The target, a cupin type-2 domain-containing protein from Sulfolobaceae: MDYYLSNISKVEKQKVPIKGSKGAYIQWLVTKNEGAHYAVRRFTLEPNGVIPMHTHKYQETVVIVKGKCKVCVADKTYELKDGDYIFIDGGVKHAFVNYDKELEFFCIIDYPDDMSIQTIDEKCD

The starting nanobody, numbered sequentially along its chain: QVQLQESGGGLVQPGGSLRLSCAASGSTSEIALTGWYRQPPGKQREWVATIYRAGPEFYADSVKGRFAISRDNAKNTVYLQMNDLKPEDTAVYYCNAQTVEEDSWGQGTQVTVSS

Predicted complex (target, then binder):
């Protein structure tokens, strides 16, 4: 297709499928189904929502558009707010913890030859 | 709890087809994604395909265009249609289902592609 126009309200939210996640939802906006070589995903975390420590081969860029969160990346911890963005290379462990109000971020990923996700038994303190 | 049962494996000649099934029981409404993995003889388990409940399907490069993952919600079953099978596709195939509470695996089904 030459282009694809839609609205986020038409996209079903599903729970983030990482063991230990709570109050965290994902929507798939644009993927290879629309012909893209990447995916654009929207994440919504409720207050106290958590995406636990995990890793995957695909790269991601996260752009915070609403709220604040704690991000654990490799051996570091950062606090991000609306307007902040972070690139996380493939294989780098990371987690998101919402300690405040409703959090919304967009996430862009590539498509390596392995799209699986591995959970890591490590807390984001 | 989620329990998974694979079926549909067997012996097939190169160029043949098989359809694997992964039947889920228990807390099936909590399954957010289902994947197929395989372990070739003497090798590490490798990812084959993933289907999200509300979203896309992804495939390893080695199976793109030959394998198709699909879901039948009424039967709580995920399928892997395997076409144009090659000797390199010989492996034990495992189904995996992920929820926020657990990462569940089936027992595996053997696929052998041999002349």
């Amino acid at each position: 297709m030459d282009y694809y126009l839609s609205n986020i309200s038409k996209v079903e939210k599903q729970k983030v499928p990482i063991k230990g996640s709570k109050g965290a939802y994902i929507q798939w906006l644009v993927t290879k189904n629309e012909g893209a070589h990447y995916a654009v995903r929207r994440f919504t975390l409720e207050p106290n929502g958590v995406i636990p420590m995990h890793t995957h081969k695909y790269q991601e860029t996260v752009v915070i558009v609403k709220g604040k969160c704690k991000v654990c990346v490799a051996d570091k911890t950062y606090e991000l707010k609306d307007g902040d963005y972070i690139f996380i290379d493939g294989g780098v462990k990371h987690a998101f913890v919402n300690y405040d109000k409703e959090l919304e971020f967009f996430c862009i990923i590539d498509y390596p030859d392995d799209m699986s996700i591995q959970t890591i038994d490590e807390k984001c303190d | 709890q989620v329990q998974l049962q694979e079926s549909g494996g067997g012996l097939v000649q190169p160029g043949g087809s098989l359809r694997l099934s992964c039947a889920a029981s228990g807390s099936t409404s909590e399954i957010a994604l289902t994947g197929w993995y395989r372990q070739p003889p003497g090798k590490q388990r490798e990812w084959v395909a993933t289907i999200y409940r509300a979203g896309p399907e992804f495939y390893a490069d080695s199976v793109k265009g030959r394998f198709a993952i699909s879901r039948d919600n009424a039967k709580n079953t995920v399928y892997l249609q395997m076409n144009d099978l090659k000797p390199e596709d010989t492996a034990v195939y495992y189904c995996n289902a992920q929820t926020v509470e657990e990462d569940s695996w089936g027992q595996g089904t053997q696929v052998t592609v041999s002349s």

The site was made up mostly of loops. The target's Glu12–Ser21 stretch faced all three CDRs, its strand residue Trp28 lay against CDR2, and its Asp113–Ser116 segment met the nanobody framework around Trp47. All structures and outcomes described here are in silico predictions, and none was measured. Each trial made two substitutions in the parent, the best design up to that point, and was compared with it.

The first trial combined Ala32→Lys in CDR1 with Tyr52→Leu in CDR2 and gave a far poorer predicted binder. In the parent, Ala32 rested on the target's Pro17 and made a backbone hydrogen bond to its Gln14, while Tyr52 lay against Gln14 and Trp28. The variant could not be placed reliably on the target. Losing an aromatic ring or bringing a long cation near the target's Lys15 could each have been responsible.

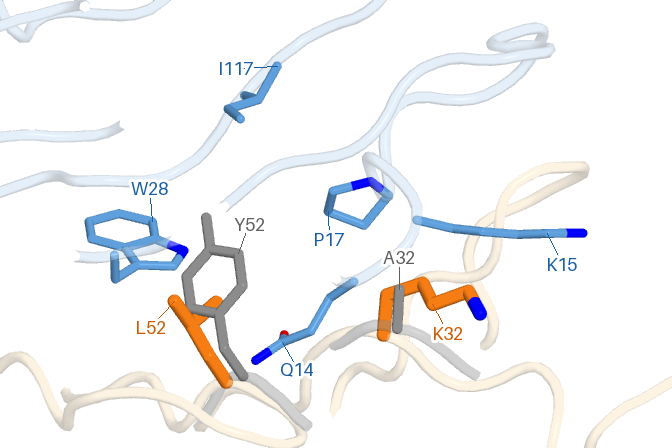
Ala32→Lys and Tyr52→Leu near the target's Gln14, Lys15, Pro17 and Trp28, with old side chains gray, new ones orange and target residues blue. Here and below, any dashes link polar atoms that lie close in one sampled model; the description keeps to bonds found in a majority of the models.

Ala32→Ser with Arg53→Phe in CDR2 outperformed the parent in silico. Ser32 stayed on the target's Pro17 but gave up the bond to Gln14, which gained one from the binder's Gly55 backbone. Phe53, like the arginine, only grazed Gln14. Several neighboring contacts were lost, so the interface offered no clear reason for the gain. This design became the parent.

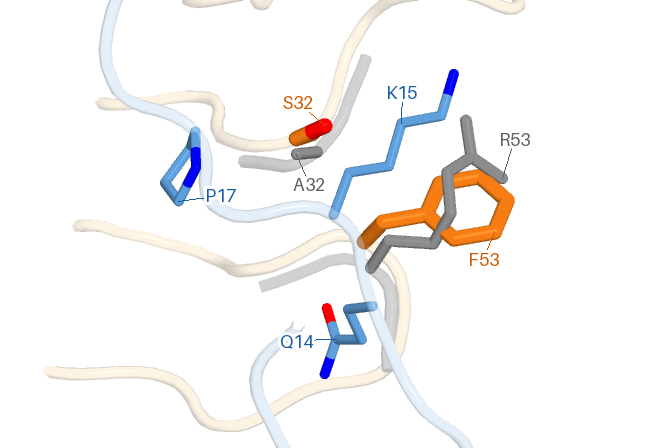
Ala32→Ser and Arg53→Phe beside the target's Gln14, Lys15 and Pro17.

Tyr52→Asn, paired with Thr99→Tyr in CDR3, was computed to be strongly unfavorable. Tyr52 had covered the target's Pro17 and Trp28, whereas Thr99 had only skirted Pro17, Ile18 and Lys19. No dependable complex emerged. A small polar amide is a poor substitute for a ring on such a nonpolar surface, although the added bulk at 99 may also have interfered.

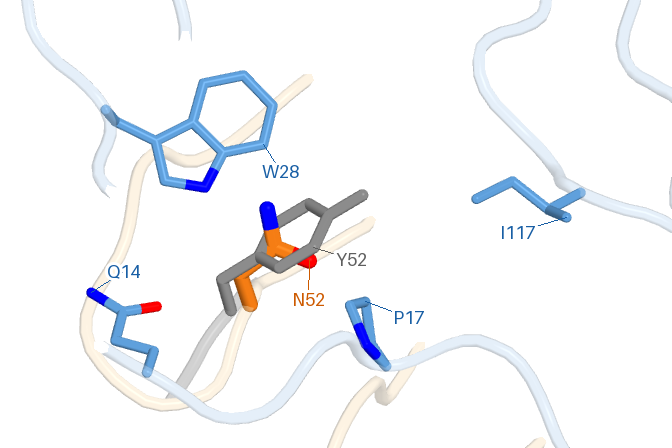
Tyr52→Asn among the target's Gln14, Pro17, Trp28 and Ile117.

Ser32→Gly together with Val100→Thr in CDR3 produced a better predicted binder. Gly32 retained only a glancing contact with the target's Pro17. Thr100 preserved valine's main-chain hydrogen bond to the target's Gly20 and its packing on Ser21, while the binder's Gly55 lost its bond to Gln14. These contacts did not explain the improvement, though glycine's flexibility or threonine's polarity might suit the target's loop. Both substitutions were carried forward.

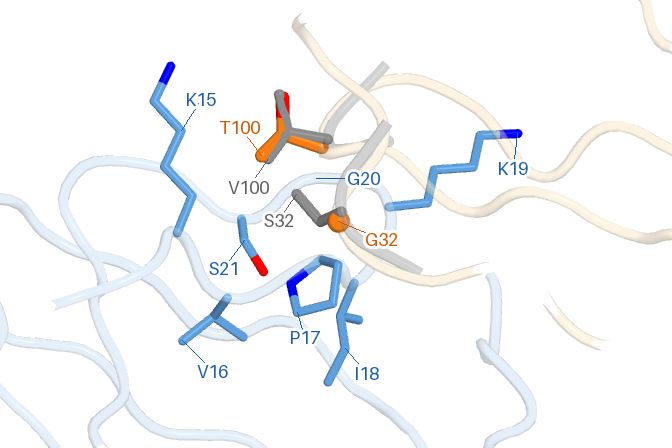
Val100→Thr and Ser32→Gly along the target's loop from Lys15 to Ser21.

With Pro56→Thr in CDR2 and Glu101→Ile in CDR3, the nanobody was expected to be a weaker binder. Pro56 had packed against the target's Trp28 and Thr31, but threonine reached only Thr31. Residue 101 remained at the fringe of the target's Lys19. Proline's ring may both cover the indole and stiffen CDR2, although removing an acid near a lysine could also have contributed.

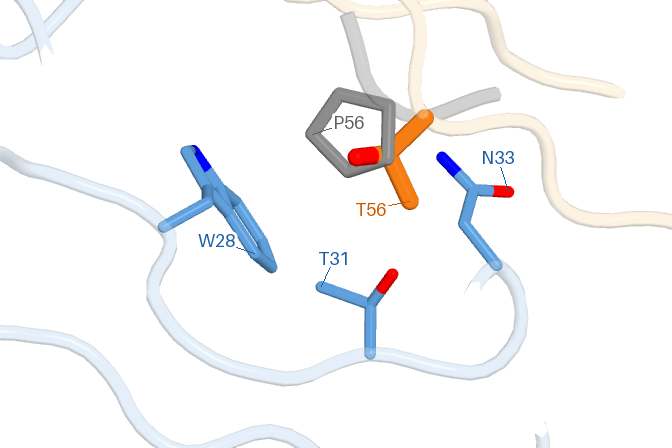
Pro56→Thr next to the target's Trp28, Thr31 and Asn33.

Two CDR3 substitutions, Gln98→Met and Thr99→Ile, underperformed by a wide margin in silico. Met98 packed on the target's Ile18 and Ile117, where glutamine had made little contact, and Ile99 stayed as peripheral as threonine. Elsewhere, the binder's Asp61 lost a backbone hydrogen bond to the target's Asp113. The size of the loss was not evident from these changes, but extra nonpolar contact did not ensure a better prediction.

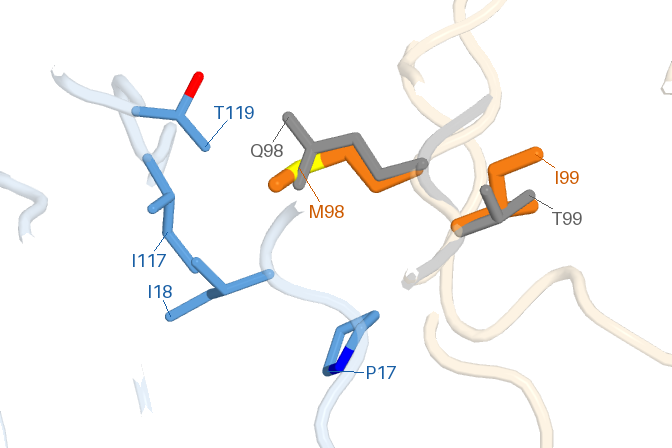
Gln98→Met and Thr99→Ile near the target's Pro17, Ile18, Ile117 and Thr119.

Tyr52→Trp, accompanied by the reversion Phe53→Arg, was computed to be favorable. In this parent Tyr52 packed only on the target's Trp28, whereas the larger indole spanned Pro17, Ile26, Trp28 and Ile117. Residue 53 still scarcely met the target, and the binder's Gly55 recovered its bond to Gln14. Fuller coverage of the hydrophobic patch is the likeliest explanation, though the substitutions were not tested separately. The variant became the new parent.

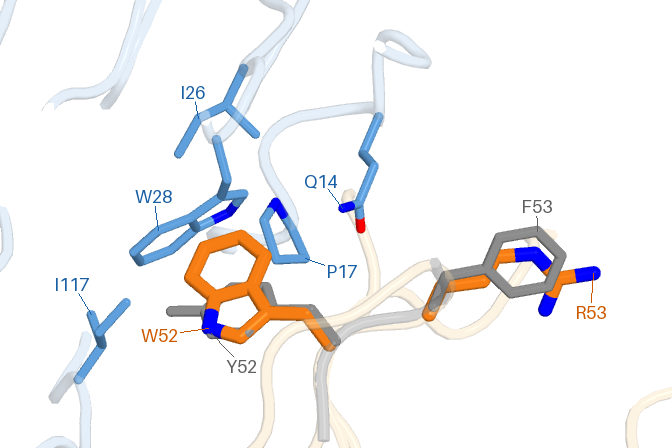
Tyr52→Trp and Phe53→Arg with the target's Gln14, Pro17, Ile26, Trp28 and Ile117.

Arg53→Lys and Gln98→Glu left predicted binding essentially unchanged. Lys53 made a backbone hydrogen bond to the target's Gln14 as Gly55 lost its own, and the binder's Glu30 formed a salt bridge with the target's Lys15. Glu98 lacked the bond that Gln98 now made to the target's Ile117 backbone, as might be expected if the amide was the donor. Gains and losses may have cancelled, and the parent was retained.

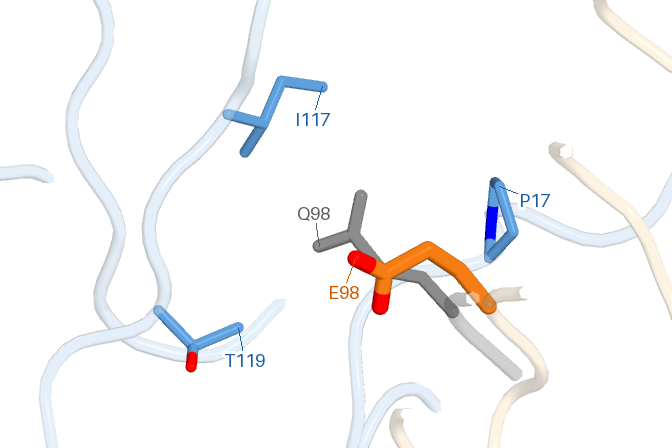
Gln98→Glu beside the target's Pro17, Ile117 and Thr119.

A poorer predicted binder resulted from Gly32→Leu and Thr99→Val. Leu32 packed on the target's Lys15 and Pro17 and bonded to Gln14 through the backbone, while Val99 had no persistent contact. The binder's Gly55 and Gln98 lost their hydrogen bonds to Gln14 and Ile117, respectively. The leucine may have won its contacts at the cost of shifting the neighboring loops.

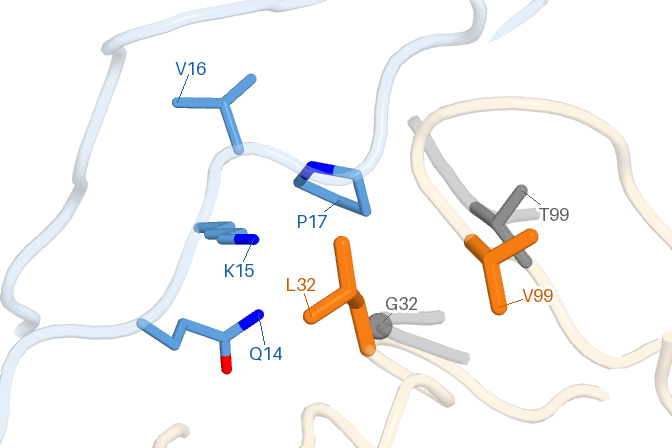
Gly32→Leu and Thr99→Val by the target's Gln14, Lys15, Val16 and Pro17.

Gly32→Ser with Phe58→Trp in CDR2 underperformed the parent in silico. Ser32 packed on the target's Pro17 and hydrogen-bonded to its Lys15 backbone. Trp58 met the same target residues as phenylalanine: Trp28, Lys32, Tyr111 and Met115. The larger ring thus found no new partner, and the binder's Gly55 and Asp61 lost backbone bonds, suggesting a less comfortable fit overall.

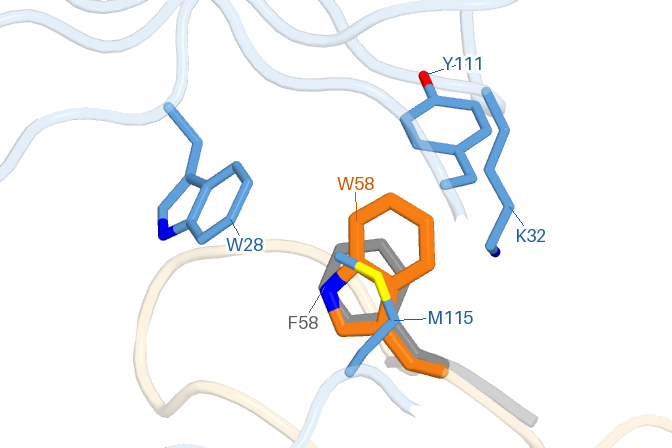
Phe58→Trp among the target's Trp28, Lys32, Tyr111 and Met115.

The variant carrying Trp52→Met and Thr99→Val was expected to be a much weaker binder. Trp52 had bridged the target's Pro17, Ile26, Trp28 and Ile117, and the new design had no well-defined binding position. Val99 had already appeared in a variant that still formed a complex, so suspicion fell mainly on methionine. It is nonpolar, but lacks the broad, rigid face of an aromatic ring.

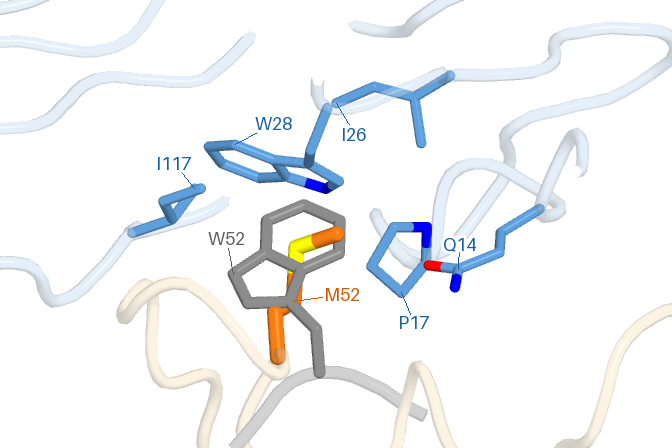
Trp52→Met with the target's Pro17, Ile26, Trp28 and Ile117.

Gly55→Asp in CDR2 and Thr100→Gly were together computed to be unfavorable. Asp55 hydrogen-bonded to the target's Asn33 in place of glycine's backbone bond to Gln14. Gly100 kept the main-chain link to the target's Gly20 and added one to Pro17, but the binder's Gln98 let go of Ile117. The CDR2 turn may favor the conformations open to glycine, or a second substitution that loosened CDR3 may have been costly.

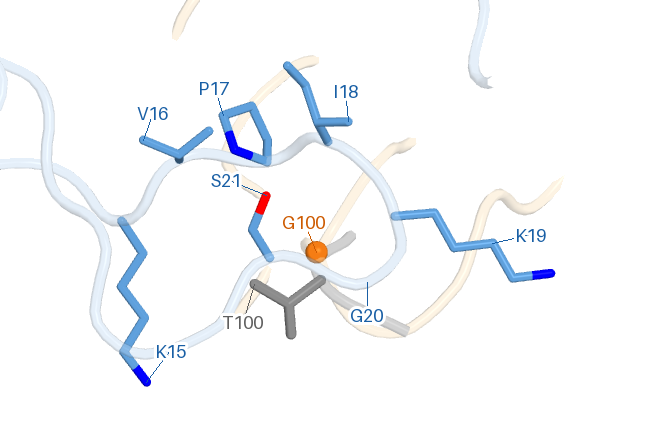
Thr100→Gly along the target's loop from Lys15 to Ser21.

Leu33→Val in CDR1, combined with Arg53→Lys, was neither a better nor a poorer predicted binder. Valine packed on the target's Pro17 as leucine had. Lys53 again made a backbone bond to the target's Gln14, with the same loss at the binder's Gly55 and the same salt bridge from its Glu30. These conservative changes appeared to be tolerated but were not kept.

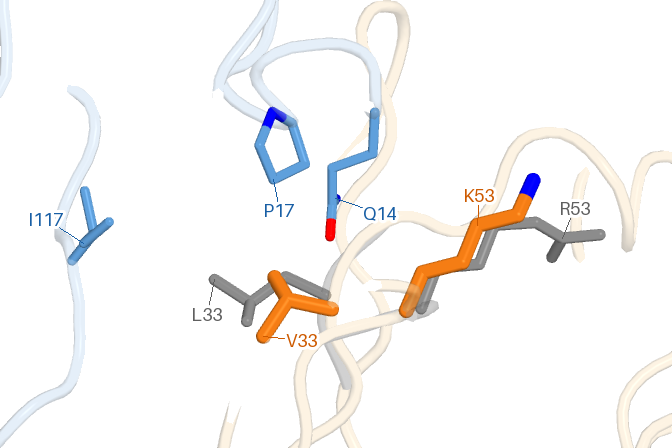
Leu33→Val and Arg53→Lys near the target's Gln14, Pro17 and Ile117.

Phe58→Arg and Glu101→Asp made a far poorer predicted binder, for which no credible complex was obtained. Phe58 had nestled among the target's Trp28, Lys32, Tyr111 and Met115, whereas Glu101 had merely brushed its Lys19. Arginine was the more probable cause, since it would put a positive charge in a largely nonpolar site bordered by a lysine.

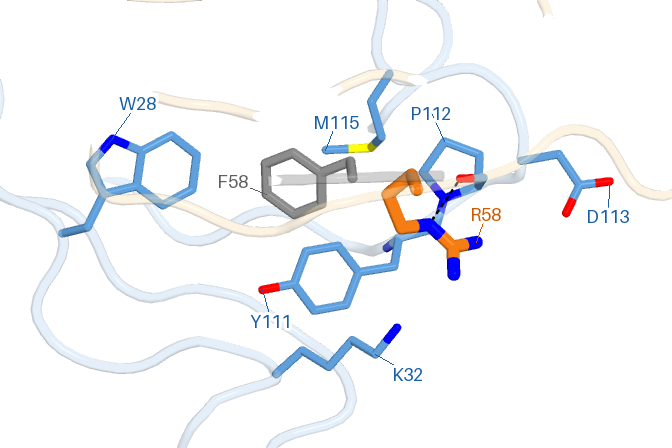
Phe58→Arg with the target's Trp28, Lys32, Tyr111, Asp113 and Met115.

Phe58→Leu with Thr100→Val performed on a par with the parent in silico and was not carried forward. Leu58 held on to the target's Tyr111 and Met115 but no longer reached its Trp28 or Lys32. Val100 kept the main-chain bond to Gly20 and added packing on the target's Lys15 and Ser21. Position 58 therefore seemed to accept a smaller hydrophobic residue, although valine may have masked some loss.

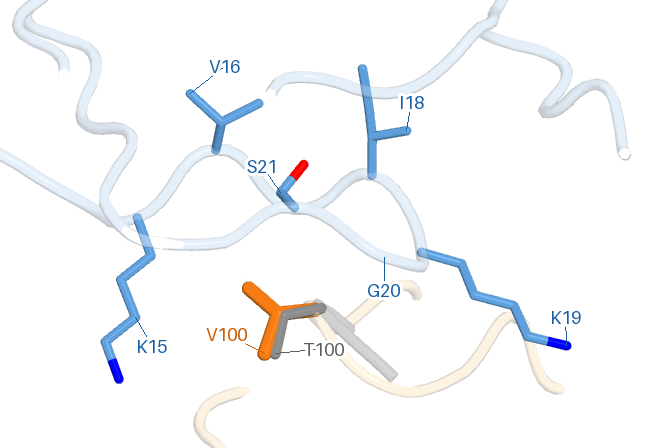
Thr100→Val beside the target's Lys15, Lys19, Gly20 and Ser21.

When Gly32→Leu was joined by Gly55→Phe, the result was expected to be a weaker binder. Leu32 packed on the target's Lys15 and Pro17, and Phe55 reached its Trp28 while preserving the backbone bond to Gln14. However, the target's Ile117 lost both its packing with the binder's Trp52 and its hydrogen bond with Gln98. Added bulk on one side of the interface may have eased the other side away.

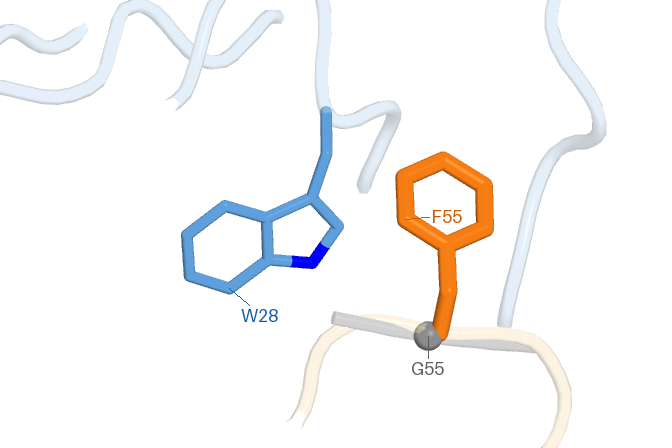
Gly55→Phe next to the target's Trp28.

Leu33→Met and Thr99→Gln were computed to be roughly neutral. Met33 maintained the packing on the target's Pro17, and Gln99, unlike threonine, formed a main-chain hydrogen bond with that residue. The binder's Glu30 and Gly32 gained polar contacts, while its Gly55 and Gln98 lost theirs. The exchange brought no apparent advantage, and the parent stood.

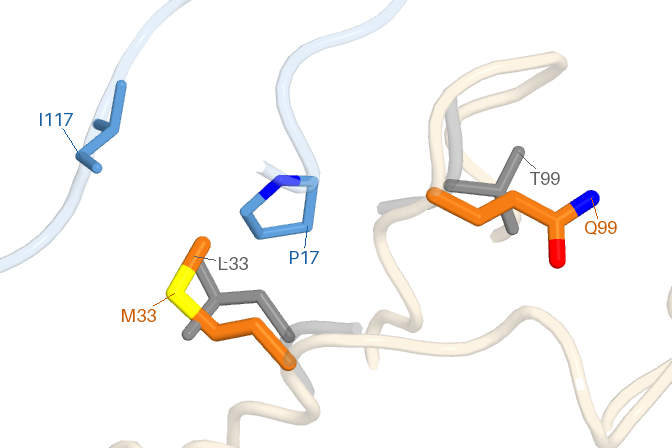
Thr99→Gln and Leu33→Met near the target's Pro17 and Ile117.

The best design was the one from the seventh trial. It differed from the start by Ala32→Gly, Tyr52→Trp and Val100→Thr, and was a far better predicted binder, with a confidently modelled interface.

Its sequence: QVQLQESGGGLVQPGGSLRLSCAASGSTSEIGLTGWYRQPPGKQREWVATIWRAGPEFYADSVKGRFAISRDNAKNTVYLQMNDLKPEDTAVYYCNAQTTEEDSWGQGTQVTVSS

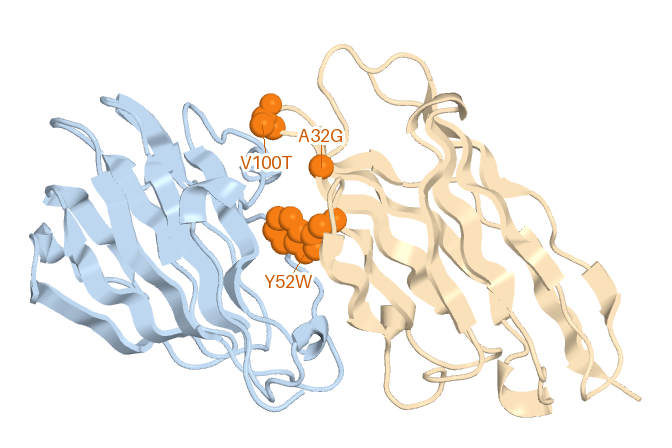
The whole final complex, with the target pale blue, the binder pale orange and side chains that differ from the start as orange spheres.

The predictions favor a binder built around a large aromatic residue at 52, preferably tryptophan, covering the target's Pro17, Ile26, Trp28 and Ile117. They also favor a hydrophobic residue at 58, phenylalanine or perhaps leucine, against the target's Tyr111 and Met115. Around this core, the binder's Pro56 rested on Trp28, and leucine, valine or methionine at 33 served to cover Pro17. Framework residues Trp47, Tyr37 and Asp61 met the target's Asp113–Ser116 segment, although they were never varied.

At the edges, the predictions favor glycine at the binder's positions 32 and 55, a polar residue at 99, and threonine or valine at 100, whose main chain bonded to the target's Gly20. The binder's Gln98 and Asp103 added hydrogen bonds to the target's Ile117 and Thr119. The changes to avoid appear to be a nonaromatic residue at 52, a positive charge at 58, bulk at 32 or 55, and a more hydrophobic 98–99 pair. Because every substitution was tested with a partner, these preferences remain inferences.